# Antibody Fv variants against DsrE

Target, sulfur reduction protein DsrE: MAHRKLGLLLSTAPSHPSVETVIQLAHAALRCGVVVYLYLIDEGVKMATDSRYLSLIDAGAKLSVCAYGCQQRGISTAMVDSRISLSGLVVLSGIIDGCDRFLAFT

Starting Fv, numbered sequentially along each chain: VH: EVTLKESGPALVKPTQTLTLTCTFSGFSEPPSLISIGWIRQPPGKALEWLANIYSYNTEYYNPSLKNRLTISKDTSKNQVVLTMTNMDPVDTATYYCARTYSASFDVWGQGTMVTVSS VL: DIQMTQSPSSLSASVGDRVTITCLASEDIDDDLAWYQQKPGKAPKLLIYAADKLQSGVPSRFSGSGSGTDYTLTISSLQPEDFATYYCQQTYPIPRTFGGGTKVEIK

Computed backbone of the complex, before any changes:
């Protein structure tokens, strides 16, 4: 049986309630053997250094953050864990096209 | 230097509960961010993953054993504890704890041999 | 669960030989694969992560390759300290599963 792929888009800041929803959904999916892609965009890029987001790296989620969004908010590449992909919209398009389900949290 | 060390009983009787402690030290990250997994190896056999606890205290269990396993982390003591209920002679193995980094086990303890025998 | 099939189960080789060990996953694991070396009485040691990335401190004679379901560990010139058992592991998704191991022995 091929593993299912779940794409998640998070655009809200660390203080927003949707953050906890996304983080817990990602872990729940991983526990079910689902391949998880999580893309941070807009205010969501502020999660790039948050311990809740970082918990997903070792659990095996595939993490990307919008490079333009980081630049606009003064988040340097040195501040972002090297295991997180600094990406553009082509990568996001690939996640949307390649995953079995895609959910956006705006 | 980073180290992991397993401790617990060398001998357990069938049906008893096994409690193993992994003590970690020397990591530059805060203890809350250290992710630890447990792996066992029966004598002469392959490795089997048991459980992981990640940063943010998220617990993952091997589905074939999840009803028997509990994993927890005490950051004040730099310890991760694995509890395994209803031990059976087939559970005789060397038990390892290992740091999880980028989904792989990059630092291992020396292992502790646990024998389950009446 | 993803099954990991290693081959061969054992091999004999001489110092200086090129050694190839294969690992077949029962389904596509998208490079989520690690290789470990284990010597008798010792804990495993991580060699390769993410299919082809060399762990810090591991000699460059070790390399990983492959994609999809088929993965390979290569030792380009076997050294005396390389006689050990090698395990592959799929690292994502859960459960984490190991191959059966490949024992590399002195000829």
């Amino acid at each position: 049986m091929a593993h299912r792929k779940l794409g998640l888009l998070l655009s809200t800041a660390p203080s927003h309630p949707s953050v906890e929803t996304v983080i817990q959904l990602a872990h729940a999916a991983l526990r079910c053997g689902v391949v998880v892609y999580l893309y941070l965009i807009d205010e969501g890029v502020k999660m790039a250094t948050d311990s809740r987001y970082l918990s997903l790296i070792d659990a095996g989620a595939k993490l990307s953050v919008c490079a333009y969004g980081c630049q606009q908010r003064g988040i340097s590449t040195a501040m972002v864990d090297s295991r997180i992909s600094l990406s553009g919209l082509v990568v996001l398009s690939g996640i949307i096209d390649g995953c079995d389900r895609f959910l956006a949290f705006t | 230097e980073v180290t992991l060390k397993e401790s617990g009983p060398a001998l357990v009787k069938p049906t008893q509960t096994l409690t193993l402690t992994c003590t970690f030290s020397g990591f530059s990250e805060p203890p809350s961010l250290i992710s630890i997994g447990w792996i066992r190896q029966p004598p002469g056999k392959a490795l089997e993953w048991l459980a992981n606890i990640y940063s943010y205290n998220t617990e993952y269990y091997n589905p074939s054993l999840k009803n028997r396993l509990t994993i927890s982390k005490d950051t004040s003591k730099n310890q991760v504890v694995l509890t395994m209920t209803n031990m059976d002679p087939v559970d005789t193995a060397t038990y390892y704890c290992a740091r999880t980094y980028s989904a792989s086990f990059d630092v291992w303890g020396q292992g502790t041999m646990v024998t389950v025998s009446s | 669960d993803i099954q990991m099939t290693q081959s061969p189960s054992s091999l004999s080789a001489s110092v200086g030989d090129r050694v190839t060990i294969t690992c077949l996953a029962s389904e596509d694991i998208d490079d989520d694969l690690a290789w470990y070396q284990q010597k008798p009485g010792k804990a495993p040691k991580l060699l390769i992560y993410a299919a082809d990335k060399l762990q810090s401190g591991v000699p460059s004679r070790f390399s990983g390759s492959g994609s999809g379901t088929d993965y390979t560990l290569t030792i380009s010139s076997l050294q005396p300290e390389d006689f050990a058992t090698y395990y592959c592991q799929q690292t994502y998704p859960i459960p984490r599963t190991f191959g059966g191991g490949t024992k590399v022995e002195i000829k």

All structures and binding outcomes here came from computation rather than measurement.

## Light-chain Ile94→Asn

Ile94, in CDR-L3, rested against target Arg31. Predicted binding with asparagine was about unchanged, so the starting design remained the running best. Asn94 hydrogen-bonded to the backbone of target Leu30, perhaps offsetting the lost packing.

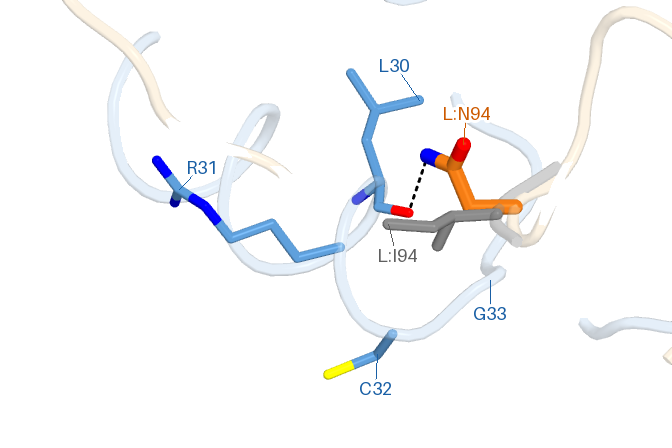
Light-chain Ile94→Asn, with the old side chain gray, the new one orange, and target Leu30 through Gly33 blue. Dashes in these pictures mark polar contacts in a single prediction; the text counts only contacts that most of the models share.

## Light-chain Tyr92→Val

Tyr92, in CDR-L3, touched target Leu30, Val34, Val35 and Gly60 and hydrogen-bonded to the Val34 and Val36 backbones. Relative to the running best, the candidate was predicted to bind about the same and was not kept. Val92 retained only Gly60, and light-chain Pro93 lost target Gly33, suggesting that the ring's broad contacts contributed little.

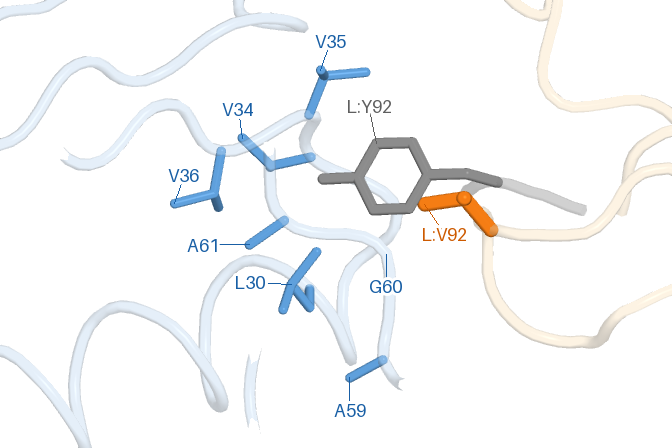
Light-chain Tyr92→Val with target Leu30, Val34, Val35, Val36 and Gly60.

## Heavy-chain Thr100→Lys

Thr100, in CDR-H3, only grazed target Asp58. Per the model, lysine lowered affinity sharply, and it was dropped. No reliable complex emerged. Despite the nearby negative charge, there may have been no room for so long a side chain.

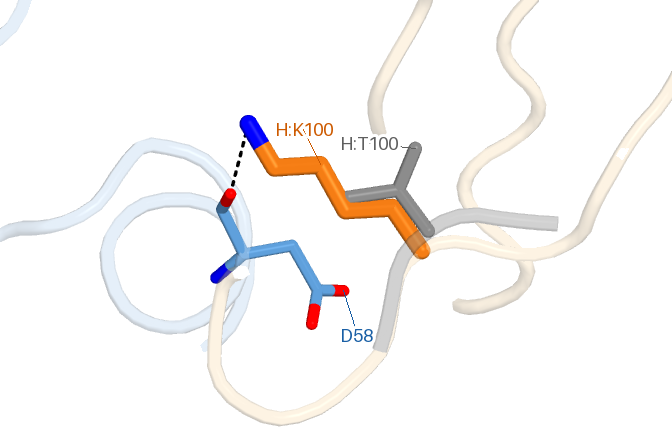
Heavy-chain Thr100→Lys with target Asp58.

## Light-chain Glu27→His

Glu27, in CDR-L1, lay against target Ala2 and His3, hydrogen-bonding to the latter's backbone and side chain. The mutation yielded a binder expected to grip about as firmly as the running best, which stayed. His27 merely brushed target Met1 and His3, so those probably exposed hydrogen bonds seemed dispensable.

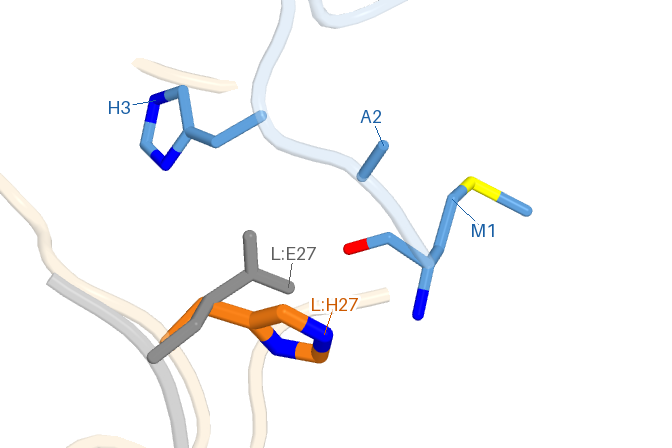
Light-chain Glu27→His with target Met1, Ala2 and His3.

## Light-chain Asp32→Lys

Asp32, in CDR-L1, formed a salt bridge with target Lys62. The prediction marked this candidate as strongly affinity-lowering, and it was discarded. Its placement was uncertain, but the charge reversal likely turned attraction into repulsion.

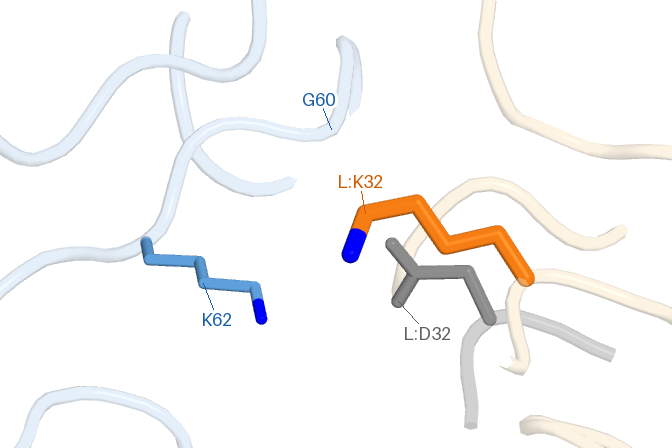
Light-chain Asp32→Lys with target Gly60 and Lys62.

## Heavy-chain Ser102→Gln

Ser102, in CDR-H3, hydrogen-bonded through its backbone to target Asp58. Computed binding weakened relative to the running best, so serine stayed. Gln102 kept that bond and added packing against target Arg83, leaving the decline unexplained by the contacts.

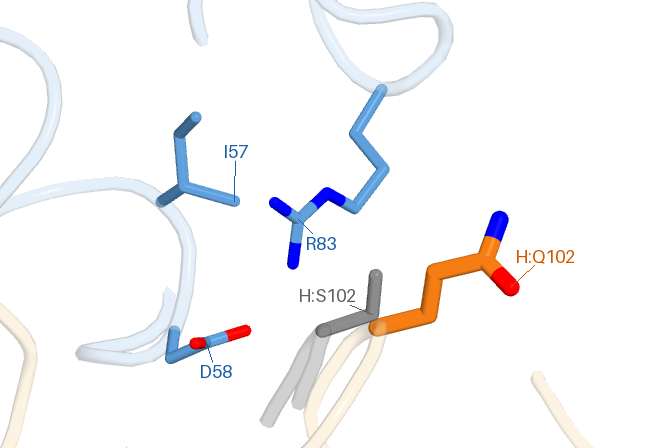
Heavy-chain Ser102→Gln with target Ile57, Asp58 and Arg83.

## Heavy-chain Tyr54→Asp

Tyr54, in CDR-H2, leaned on target Asp58 and Ala59. Relative to the running best, the candidate was predicted to bind far worse and was set aside. It had no dependable binding geometry. Aspartate presumably sacrificed the ring's packing while bringing a negative charge near target Asp58.

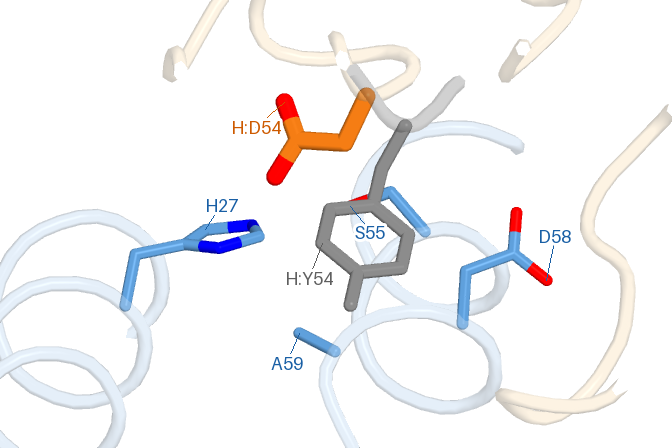
Heavy-chain Tyr54→Asp with target His27, Ser55, Asp58 and Ala59.

## Heavy-chain Tyr60→Pro

Tyr60, in CDR-H2, nestled among target His27, Leu30, Arg31 and Ala59, hydrogen-bonding to the histidine's backbone and side chain. Per the model, proline greatly lowered affinity, and it was rejected. The Fv could not be placed with confidence. Proline likely forfeited the ring's interactions and may also have distorted the binder's backbone.

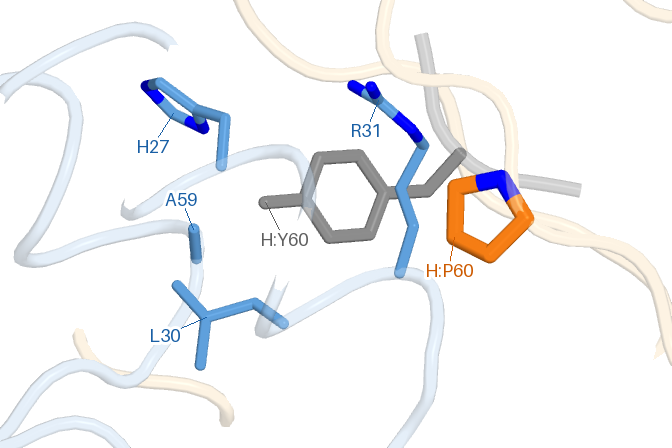
Heavy-chain Tyr60→Pro with target His27, Leu30, Arg31 and Ala59.

## Light-chain Ile94→Glu

Ile94 still contacted target Arg31. Glutamate yielded a binder expected to grip far less firmly than the running best and was not kept. No trustworthy structure explained why, and pairing with Arg31 might have seemed plausible. Since neutral asparagine was tolerated, a charge near the target's backbone carbonyls may have been the problem.

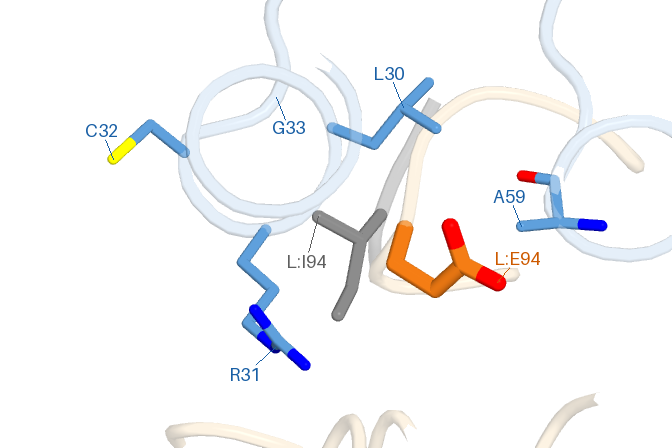
Light-chain Ile94→Glu, overlaid on the earlier design's pose, with target Leu30 through Gly33 and Ala59.

## Heavy-chain Thr58→Tyr

Thr58, in CDR-H2, touched target His27. The prediction marked this candidate as strongly affinity-enhancing, and it became the running best. Tyr58 kept His27, reached target Ser55 and hydrogen-bonded to target Gln24. The larger ring probably bridged two helical stretches that threonine could not span. Meanwhile, light-chain Tyr92 gained target Lys62 but lost Leu30, Gly60 and its bond to the Val36 backbone.

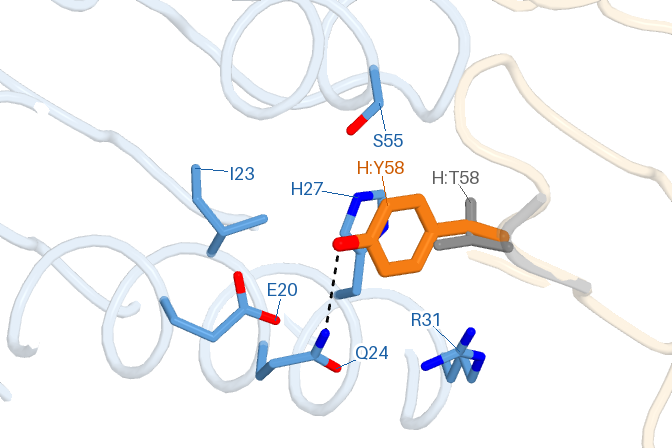
Heavy-chain Thr58→Tyr with target Glu20, Ile23, Gln24, His27 and Ser55.

## Light-chain Pro93→Val

In the new running best, Pro93 of CDR-L3 sat against target His3. Computed binding improved with valine, which was carried forward. Val93 touched both target His3 and Gly33, suggesting that its branched side chain fitted this loop surface more fully.

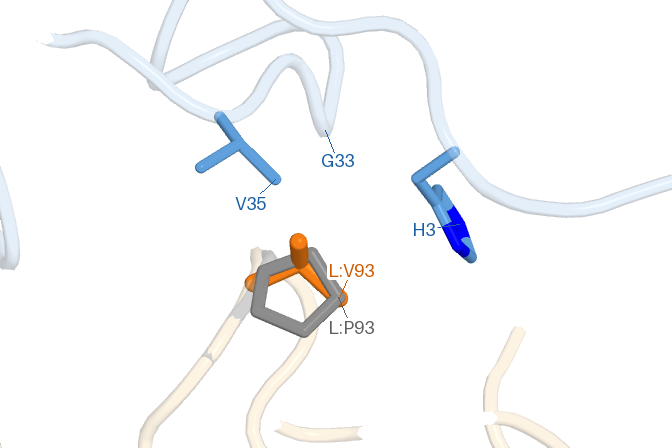
Light-chain Pro93→Val with target His3, Gly33 and Val35.

## Light-chain Ile94→Val

By now Ile94 only skimmed target Leu30, Arg31 and Gly33. Relative to the running best, the candidate was predicted to bind about the same and was not adopted. Val94 made the same faint contacts, so isoleucine's extra carbon apparently added little.

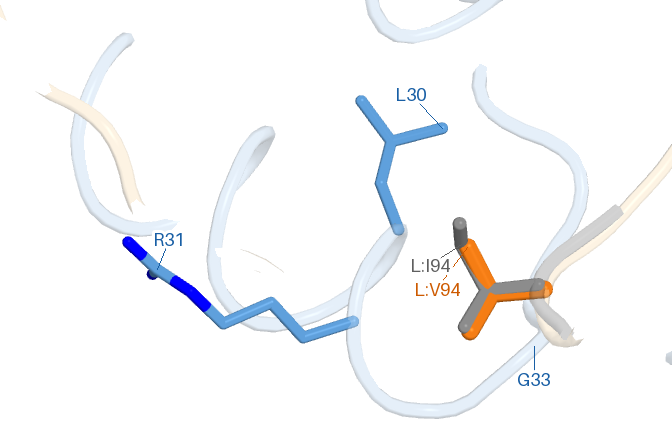
Light-chain Ile94→Val with target Leu30, Arg31 and Gly33.

## Heavy-chain Ser102→Gln + light-chain Glu27→Phe

Heavy-chain Ser102 now hydrogen-bonded to target Arg83 as well as Asp58, while light-chain Glu27 still touched target Ala2 and bonded to His3. Per the model, the pair lowered affinity, and neither mutation was kept. Gln102 preserved the Asp58 bond but traded the Arg83 bond for packing; Phe27 scarcely reached target Met1, Ala2 and His3. Glutamine's earlier result made it the likelier cause, although phenylalanine was never tried alone.

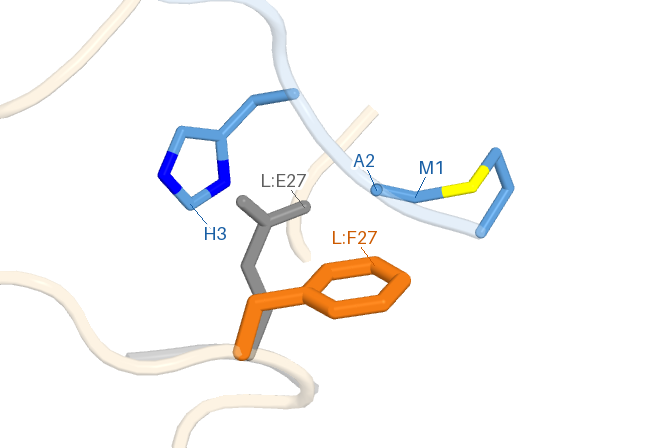
Light-chain Glu27→Phe with target Met1, Ala2 and His3.

## Heavy-chain Ser55→Ala + light-chain Ile94→Val

Heavy-chain Ser55, in CDR-H2, grazed the target's own Ser55, and light-chain Ile94 skimmed target Leu30, Arg31 and Gly33. The prediction marked the pair as affinity-enhancing, and both entered the running best. Ala55 settled against target Leu54 and Ser55, while Val94's contacts stayed faint. Heavy-chain Leu33 also gained target Ser51 and Leu54, and heavy-chain Tyr58 gained target Ile23. Because Val94 alone had been neutral, alanine probably drove the gain, perhaps because losing the hydroxyl let the loop approach the helix.

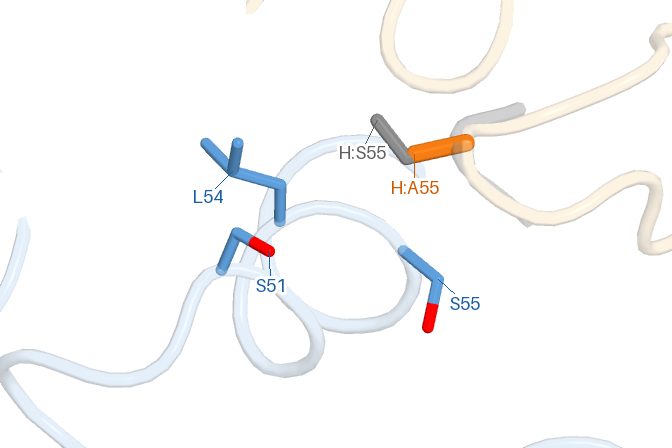
Heavy-chain Ser55→Ala with target Ser51, Leu54 and Ser55.

## Light-chain Arg96→Ala

Arg96, in CDR-L3, hydrogen-bonded to the backbone of target Ala59. Computed binding weakened greatly relative to the running best, so arginine stayed. Ala96 made no lasting target contact; heavy-chain Leu33 lost target Ser51 and Leu54, and heavy-chain Ala55 lost target Leu54. The arginine therefore seemed to steady the heavy chain's fit as well.

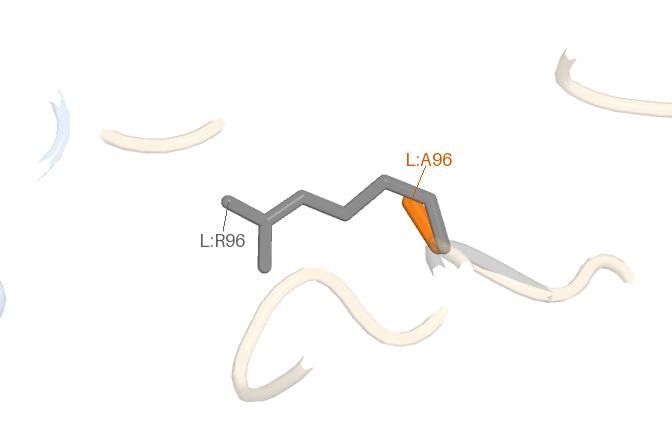
Light-chain Arg96→Ala, with the old binder overlaid on the new pose.

## The final design and what DsrE wanted

The overall best combined heavy-chain Ser55→Ala + Thr58→Tyr with light-chain Pro93→Val + Ile94→Val. It was predicted to bind far better than the start, through a confidently modelled interface.

Final Fv: VH: EVTLKESGPALVKPTQTLTLTCTFSGFSEPPSLISIGWIRQPPGKALEWLANIYAYNYEYYNPSLKNRLTISKDTSKNQVVLTMTNMDPVDTATYYCARTYSASFDVWGQGTMVTVSS VL: DIQMTQSPSSLSASVGDRVTITCLASEDIDDDLAWYQQKPGKAPKLLIYAADKLQSGVPSRFSGSGSGTDYTLTISSLQPEDFATYYCQQTYVVPRTFGGGTKVEIK

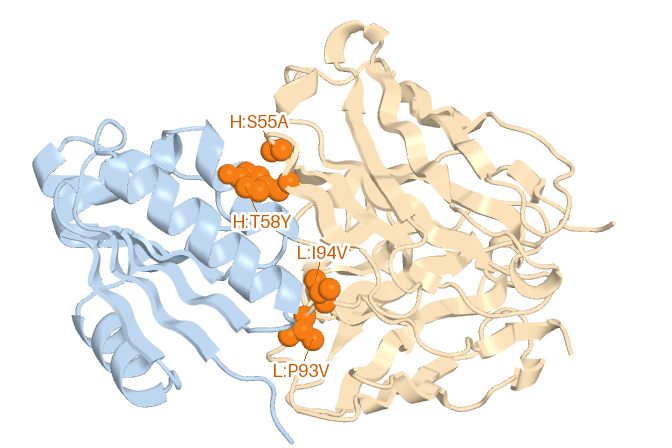
The final complex, with the target pale blue, the binder pale orange, and side chains differing from the start as orange spheres.

The predictions favored aromatic packing against the target's helices, supplied by heavy-chain Tyr54, Tyr58 and Tyr60, the last two also offering hydrogen bonds. Beside them, compact heavy-chain Ala55, Thr100 and Ser102 fared best among the residues tried. On the light chain, they favored acidic Asp32 facing target Lys62, branched Val93 against target His3 and Gly33, and Arg96 reaching the target backbone. Light-chain position 27 tolerated histidine, 92 valine, and 94 asparagine or valine.

The predictions argued against lysine at heavy-chain 100 or light-chain 32, and against an acid at heavy-chain 54 or light-chain 94. They also disfavored proline at heavy-chain 60, glutamine at heavy-chain 102 and trimming light-chain Arg96 to alanine.